Substitutions in a nanobody designed against a Planctomycetaceae pyrophosphokinase

The target was 2-amino-4-hydroxy-6-hydroxymethyldihydropteridine pyrophosphokinase from Planctomycetaceae.

Target sequence: MLPPSKNRAFLSLGSNIEPDQNLRRAVELLQAYGDVVAVSSAWQSAPVGDTDQANFINAAVLLETPLSAEELKQTAMAQIETDLKRVRDPQNKNAARTIDLDLSLFNDDVLVLDGRTIPDEDILKRPFVAIPLAELEPGYLHPMEKVTLEEIAQRFTLSEWGMVRDVEITLE

Starting nanobody, numbered sequentially along the chain: QLQLVESGGGLVQAGGSLRLSCTASGSWRLMGWFRQGPGKEREFVAYIVAIDDSTYYADSVKGRFTISRDNAKNTLYLQMNSLKSEDTAVYYCAAIAGPGSADFVWGKGTRVTVSS

In silico complex, binder last:
């Protein structure tokens, strides 16, 4: 019997409701599904669309796991969002969130999963996705763009996005 | 090293039921079954997550299979009801062991044959 390959899942996390507690809890819950081998800094960014919301806090986690990308989405990601009581407001697509958990990269794969592409398109568009991911593995070569995550992150001007490292939140 | 021992496979008529067991020699964080049918790739069947007893099922078995655990015996059960010929496979118990493990540990498998 062939053992499953150890997979490397790069997960992007976001929260603007009690983000210290919710991000820490998400990292803890991920440990049931493998080995959390790296966690990024927590990063503040300005909310999109609703200027009265609290700042979003974004982070990233590198999880080593025997689960496939589809299994991670169906089990870990779905359960963690349920456990942290994610609430979506169908009347406001930019509503505040206790946790938002996305699979941004999986191994060196190019995939489509539930209508979403992996690598996540937001890696190239949003510094609050790119920068935390680059902290996990700055030399990671984007499988389509053929540039490193560090090079992608360096394309952004942080002040234009309102991005700062949140030194009071530690997810390690 | 975590070891997994399956039992309960056999021959059963379509529409029938069968119960698989898997006993673990140590602690685990996620445990369940995969299966491999003739000429097919191995596929996920069902899991339990140890910390909160969350269960997950492949779409093909939802409503027919039930996974459960007996903590005193460190044993997982897969109750398979309303069996179909496409459920014919070798069923492998698998687990993610204690902290720091990122791989499945696999049992040797138990064969289930569903006859029409």
């Amino acid at each position: 019997m062939l053992p499953p390959s150890k997979n490397r899942a790069f997960l992007s996390l976001g929260s603007n409701i009690e983000p210290d507690q919710n991000l820490r809890r998400a990292v803890e819950l991920l440990q049931a599904y493998g080995d959390v081998v790296a966690v990024s800094s927590a990063w503040q960014s300005a909310p999109v669309g609703d200027t009265d919301q609290a700042n979003f806090i974004n982070a990233a986690v590198l999880l080593e796991t025997p689960l496939s990308a589809e299994e991670l989405k169906q089990t870990a990601m779905a359960q963690i969002e349920t456990d942290l009581k994610r609430v979506r407001d169908p009347q406001n697509k930019n509503a505040a969130r206790t946790i938002d958990l996305d699979l941004s990269l999986f191994n060196d794969d190019v995939l489509v999963l539930d209508g979403r592409t992996i690598p996540d398109e937001d890696i190239l568009k949003r510094p609050f996705v790119a920068i935390p991911l680059a902290e996990l593995e700055p030399g990671y070569l984007h499988p389509m763009e053929k540039v490193t995550l560090e090079e992608i992150a360096q394309r952004f001007t942080l002040s234009e996005w309102g991005m700062v490292r949140d030194v009071e939140i530690t997810l390690e | 090293q975590l070891q997994l021992v399956e039992s309960g496979g056999g021959l059963v008529q379509a529409g029938g039921s069968l119960r698989l067991s898997c006993t673990a020699s140590g602690s685990w964080r996620l445990m369940g079954w995969f299966r491999q049918g003739p000429g097919k790739e191995r596929e996920f069947v069902a899991y339990i997550v140890a910390i909160d007893d969350s269960t997950y099922y492949a779409d093909s078995v939802k409503g027919r299979f039930t996974i459960s655990r007996d903590n005193a015996k460190n044993t997982l059960y897969l109750q398979m009801n309303s069996l179909k010929s496409e459920d014919t496979a070798v069923y492998y118990c698998a687990a993610i062991a204690g902290p720091g493990s990122a791989d499945f540990v696999w049992g040797k498998g138990t064969r289930v044959t569903v006859s029409s």

All complexes were modelled and all binding outcomes predicted from them, with nothing measured.

The first variant, R29Y/L30Y, was predicted to leave the nanobody binding far less tightly. In the starting design, binder Arg29 hydrogen-bonded to the backbone of target Gln31 and Gly34, at the end of a helix, and rested against Ala32, while binder Leu30 lay against target Tyr33. The paired tyrosines gave no reliable binding pose. The rings may have crowded this spot, though neither could be blamed alone, and the starting design remained the parent sequence.

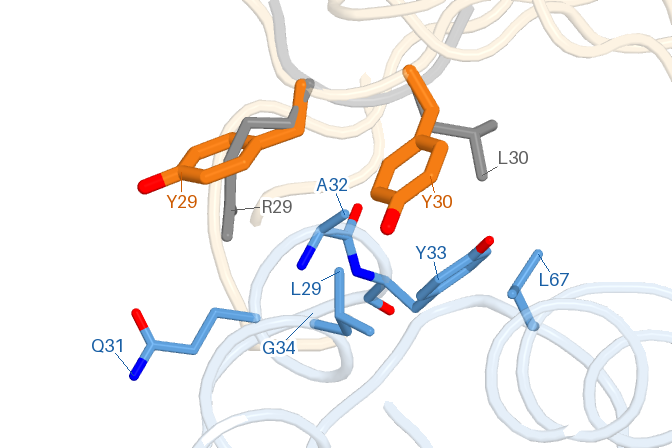
R29Y/L30Y overlaid on the parent pose near target Gln31 to Gly34, with old side chains gray, new ones orange and target residues blue. Each close-up shows one of several predicted models, with close polar atoms joined by dashes; the text counts only contacts that most of the models share.

The predicted affinity conferred by R29Y/V49L trailed that of the parent sequence by a wide margin. The arginine was again removed, and binder Val49, which touched target Tyr33, became a longer leucine. The complex could not be modelled with confidence, so the shared Tyr29 was a suspect but no more than that.

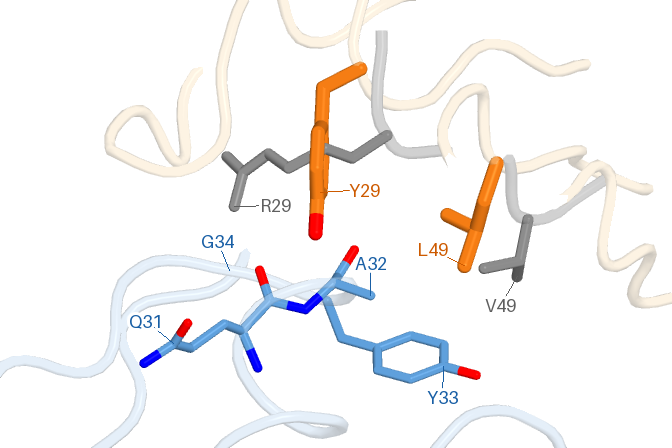
R29Y/V49L beside target Gln31, Ala32, Tyr33 and Gly34.

The expected effect of Y47E/Y56N was much weaker binding. Binder Tyr47 had packed against target Leu67 and Thr75, and binder Tyr56 against target Thr75 and Gln79, with a hydrogen bond to the latter. No convincing pose emerged. Smaller polar side chains would cover less of this patch, and a glutamate beside a leucine may have been costly to desolvate.

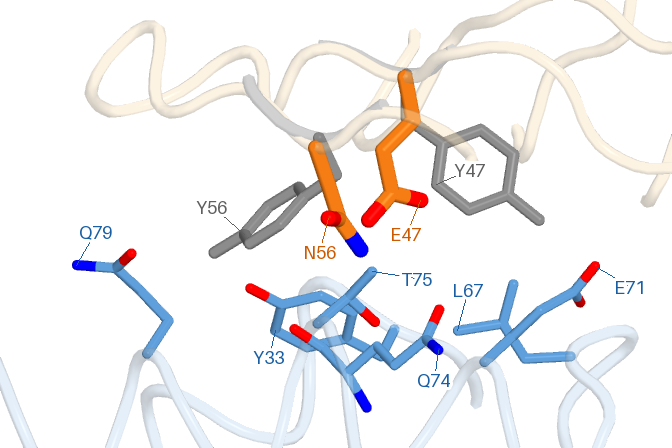
Y47E/Y56N overlaid on the parent pose near target Leu67, Thr75 and Gln79.

Once F104T was in the sequence, computed affinity was far lower. Binder Phe104 had sat against target Pro4 and Pro66, whose rings make good partners for an aromatic face. This substitution alone left the binder without a dependable placement, suggesting that threonine was too small or too polar to replace that packing.

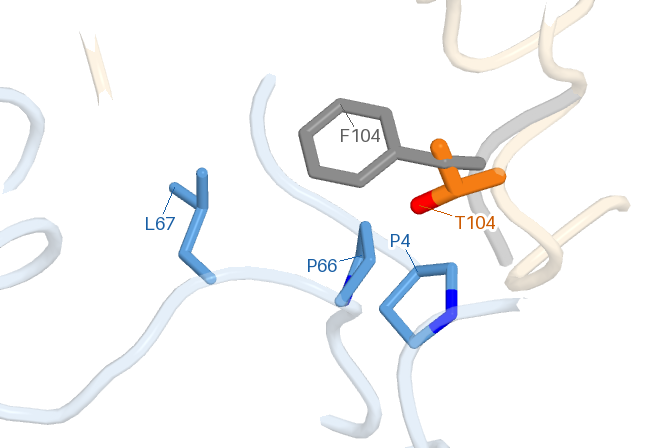
F104T overlaid on the parent pose near target Pro4, Pro66 and Leu67.

Taken as a pair, R29D/I96W was predicted to bind much less tightly than the parent sequence. An aspartate side chain could not donate hydrogen bonds to the target backbone as arginine could, and tryptophan may have overfilled the space where binder Ile96 met target Tyr33 and Pro66. The pose was too uncertain to separate these explanations.

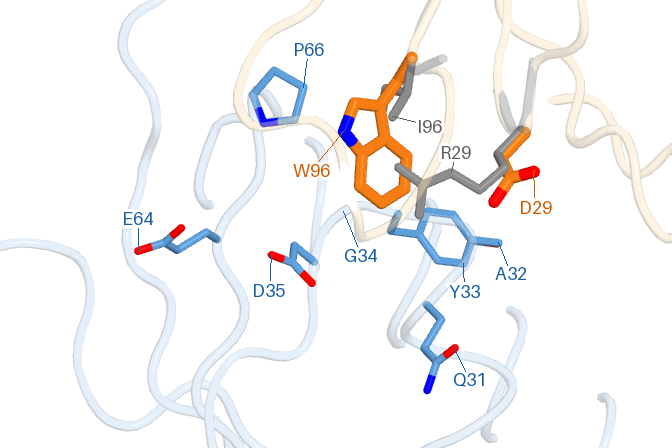
R29D/I96W overlaid on the parent pose near target Gln31, Tyr33, Gly34 and Pro66.

The modelled outcome of V49Y/Y56L for engagement of the target was a large loss. A bulky ring replaced the binder's compact valine next to target Tyr33, and leucine lacked the hydroxyl that let binder Tyr56 hydrogen-bond to target Gln79. Either might have mattered, but there was no trustworthy complex to inspect.

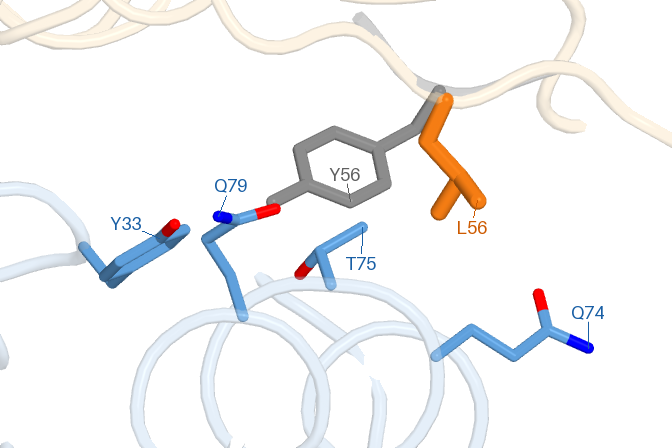
Y56L overlaid on the parent pose near target Thr75 and Gln79.

L30Q/I96K, by prediction, left the binder holding the target far less tightly. Binder Leu30 and Ile96 had both presented hydrocarbon to target Tyr33, with the isoleucine also reaching target Pro66. The variant found no settled position, plausibly because an amide and a charged amine were poor partners for this largely nonpolar surface.

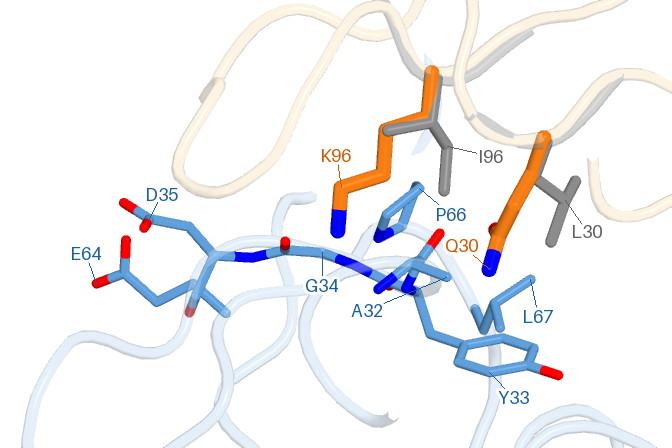
L30Q/I96K overlaid on the parent pose near target Tyr33 and Pro66.

The computed affinity conferred by R29T/Y56N exceeded that of the parent sequence. Binder Thr29 stayed against target Ala32 and hydrogen-bonded to its backbone, in place of the arginine's bonds to target Gln31 and Gly34. Binder Asn56 still touched target Thr75 but no longer reached Gln79, and binder Trp106 came away from target Pro3 and Pro4. These contacts did not readily explain the gain. Since Asn56 was tolerated here, Glu47 became the likelier culprit in Y47E/Y56N. Both substitutions were carried forward in the new parent sequence.

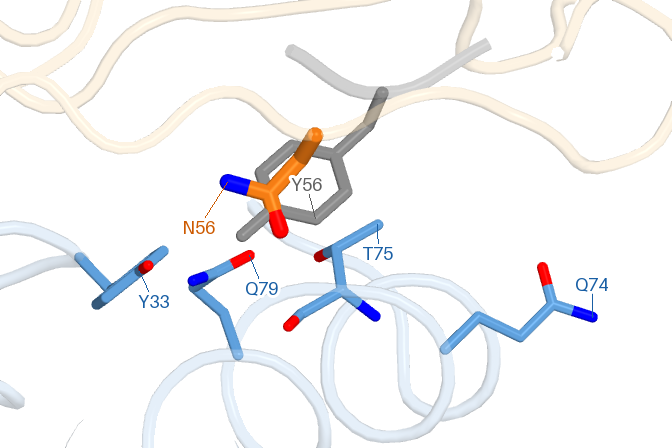
Y56N beside target Gln74, Thr75 and Gln79.

The predicted effect of G100K/A102M was that binding became much weaker. Binder Gly100 had only grazed target Gly34 and Asp35, while binder Ala102 fitted against target Lys6 and Glu64. With long side chains at both positions, the pose was unreliable. Lack of room or the loss of glycine's backbone freedom could have been responsible.

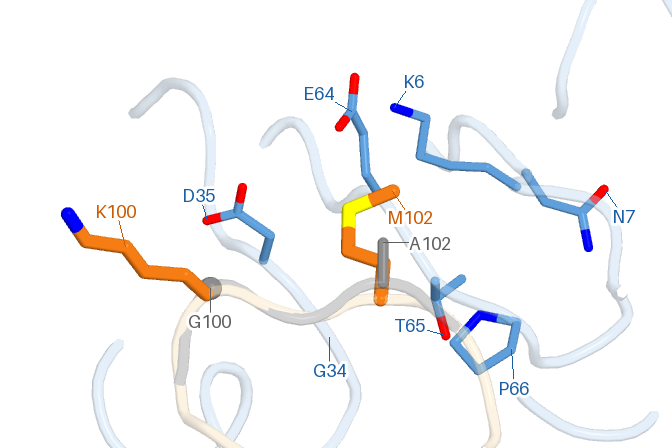
G100K/A102M overlaid on the parent pose near target Lys6, Gly34, Asp35 and Glu64.

With Y47H in the sequence, predicted affinity was far higher. In the current parent sequence, binder Tyr47 lay against target Tyr33 and Thr75 and hydrogen-bonded to the threonine. Histidine kept the packing and gave up that bond. Meanwhile, binder Asn56 traded its packing on target Thr75 for hydrogen bonds to the backbone of target Gln74 and Thr75, and binder Arg42 bonded to the backbone of target Pro66. The smaller ring perhaps let this face of the nanobody seat more closely. His47 joined the parent sequence.

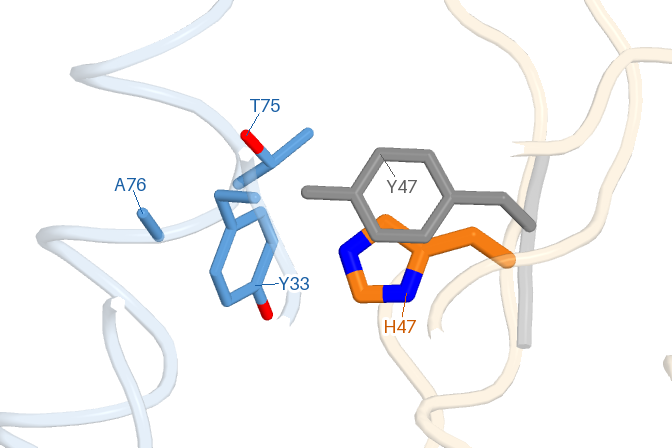
Y47H beside target Tyr33, Thr75 and Ala76.

The H47Y/I96L variant was expected to bind far less tightly than the parent sequence. The restored tyrosine hydrogen-bonded to target Thr75 but lost touch with Tyr33, whereas binder Leu96 met target Tyr33 and Pro66 as isoleucine had. Binder Arg42 lost its bond to the target Pro66 backbone and its salt bridge to Glu71, and binder Phe44 shifted from target Gln74 to Glu71. Undoing Y47H probably explained much of the decline, although leucine could have contributed.

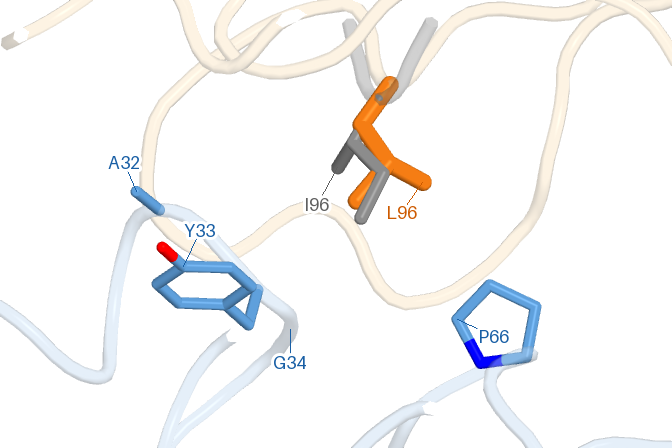
I96L beside target Tyr33 and Pro66.

For N56E/D103W, the computed outcome was a large loss of target engagement. Binder Asn56 had hydrogen-bonded to the backbone of target Gln74 and Thr75, and glutamate was longer, charged and without a side-chain donor. Binder Asp103 had merely brushed target Pro66, and tryptophan added considerable bulk there. No well-defined complex was available to show which mattered more.

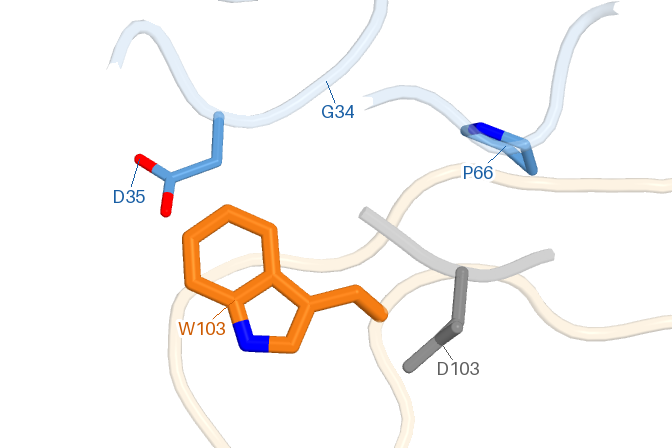
D103W overlaid on the parent pose near target Gly34, Asp35 and Pro66.

T29V/D103V was predicted to leave the binder much more loosely bound. Valine kept the shape of binder Thr29 but lacked its hydroxyl for bonding to the target Ala32 backbone, and the other valine removed the binder's charge near target Pro66. The binder could not be placed securely. Asp103 had now been replaced in successive losing pairs, so it may have mattered more than its marginal contact implied.

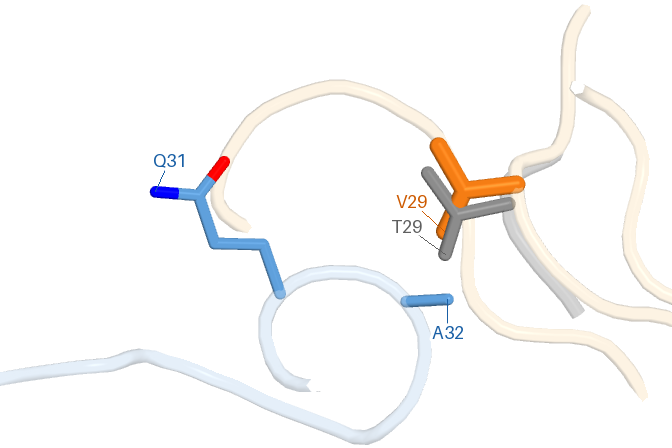
T29V overlaid on the parent pose near target Gln31 and Ala32.

The modelled affinity conferred by T29N roughly equalled that of the parent sequence. Binder Asn29 still leaned on target Ala32 but made no hydrogen bond to its backbone. That bond therefore seemed dispensable, at least with a small polar replacement, and its loss was unlikely to explain the preceding result by itself. The parent sequence kept Thr29.

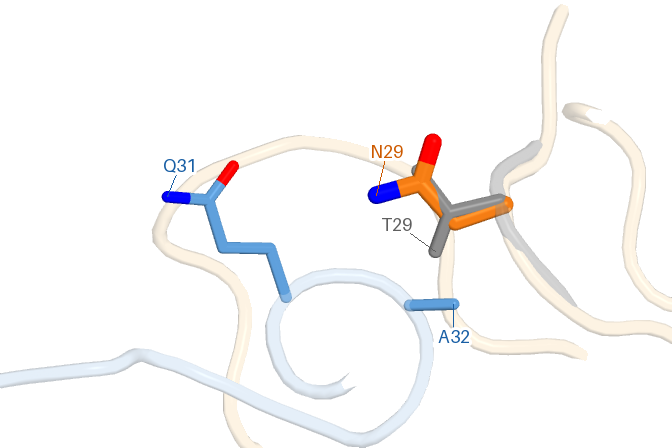
T29N beside target Gln31 and Ala32.

The expected effect of D52N/I96L was a sharp weakening of binding. Binder Asp52 sat near the like charge of target Asp83 but also formed a salt bridge with target Arg25, so neutralising it would remove an attraction along with a repulsion. Leucine at binder position 96 again changed the branching against target Tyr33 and Pro66. The resulting pose was doubtful, and either substitution could have been responsible.

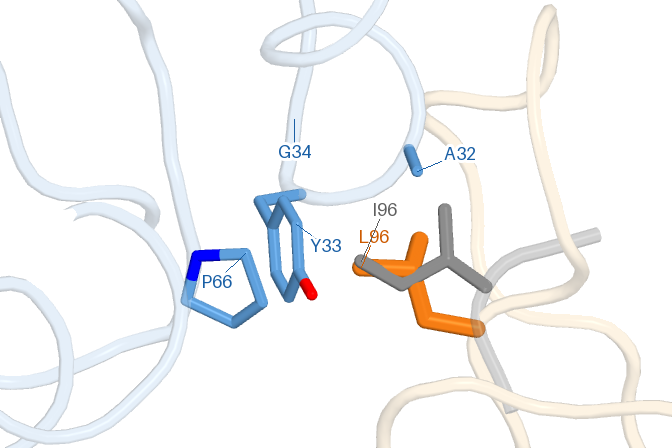
I96L with target Ala32, Tyr33, Gly34 and Pro66.

Once T29K/V49I was in place, predicted affinity was higher. Binder Lys29 exchanged the bond to target Ala32 for hydrogen bonds to the backbone of Gln31 and Gly34, the original arginine's partners, and lay along target Gln31 and Ala32. A positive amine generally suits the exposed carbonyls at a helix end. Binder Ile49, a carbon larger than valine, kept its contact with target Tyr33 and also reached Ala32. Either could have supplied the gain, and both entered the parent sequence.

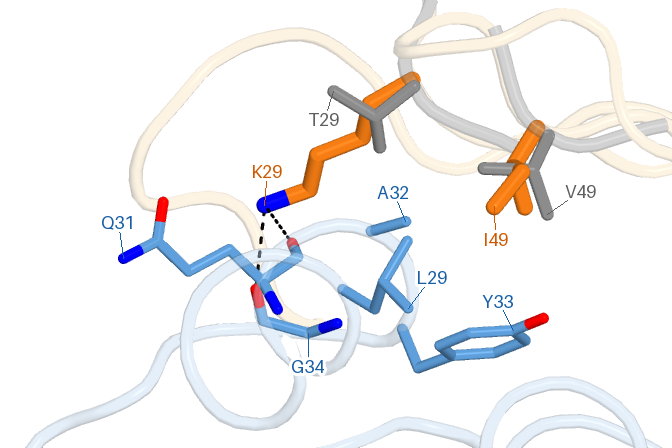
T29K/V49I beside target Gln31, Ala32, Tyr33 and Gly34.

Taken together, I51E/F104H gave a variant predicted to bind far less tightly than the parent sequence. Binder Ile51 had rested on target Glu28, where another glutamate risked repulsion. Binder Phe104 had covered target Pro66 and Leu67, for which histidine offered a smaller, more polar ring. No credible pose was found, as with F104T, though here the cause was not isolated.

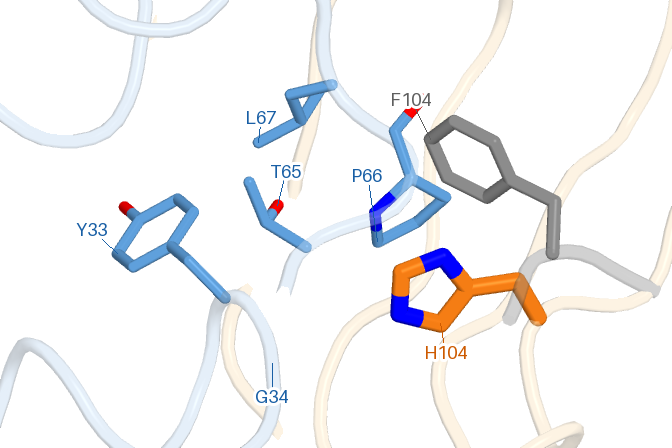
F104H overlaid on the parent pose near target Pro66 and Leu67.

The predicted outcome of H47Y/I96L, now made alongside Lys29 and Ile49, was a loss of engagement, though milder than before. Binder Tyr47 reproduced histidine's hydrogen bond to target Tyr33 and its packing on Tyr33 and Thr75, and binder Leu96 kept isoleucine's partners, so the local contacts did not explain it. Farther off, binder Lys29 stopped packing on target Gln31, binder Ile51 left target Glu28, and binder Asp52 lost its salt bridge to target Arg25. Binder Tyr92 newly touched target Met1. Together these hinted at a less favorable seating of the whole nanobody, and the pair was not kept.

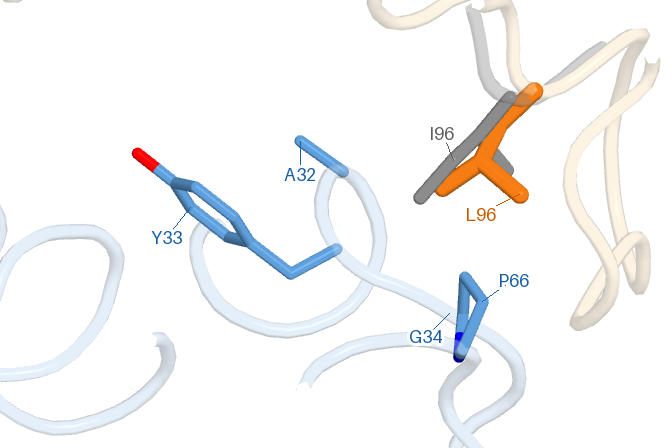
I96L near target Ala32, Tyr33, Gly34 and Pro66.

The best design overall carried R29K/Y47H/V49I/Y56N relative to the start, was predicted to bind far better, and had a confidently modelled interface.

Final sequence: QLQLVESGGGLVQAGGSLRLSCTASGSWKLMGWFRQGPGKEREFVAHIIAIDDSTNYADSVKGRFTISRDNAKNTLYLQMNSLKSEDTAVYYCAAIAGPGSADFVWGKGTRVTVSS

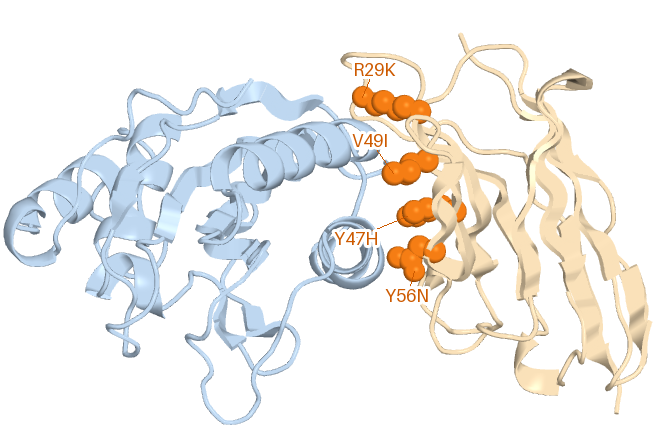
The whole final complex, with the target pale blue, the binder pale orange and the R29K/Y47H/V49I/Y56N side chains as orange spheres.

For this target, the predictions favored a closely fitted, mostly nonpolar surface around target Tyr33 and Pro66: aliphatic side chains at binder positions 30, 49 and 96, and phenylalanine at 104 against target Pro66 and Leu67. The clearest single gain came from histidine in place of tyrosine at binder position 47, against target Tyr33 and Thr75. Around this core they favored polar side chains that reached the target backbone, with binder Lys29 at target Gln31 and Gly34 and binder Asn56 at target Gln74 and Thr75, although position 29 also accepted arginine, threonine and asparagine. Salt bridges from binder Arg42 to target Glu71 and from binder Asp52 to target Arg25 accompanied the best design.

The predictions argued most directly against threonine at binder position 104 and a return to tyrosine at 47. Less certainly, because the substitutions came in pairs, they disfavored large aromatics at binder positions 29, 30, 49 and 96, polar or charged residues at 30 and 96, even the conservative leucine at 96, new acids at 29, 47, 51 and 56, long side chains at 100 and 102, and removal of the aspartates at 52 and 103.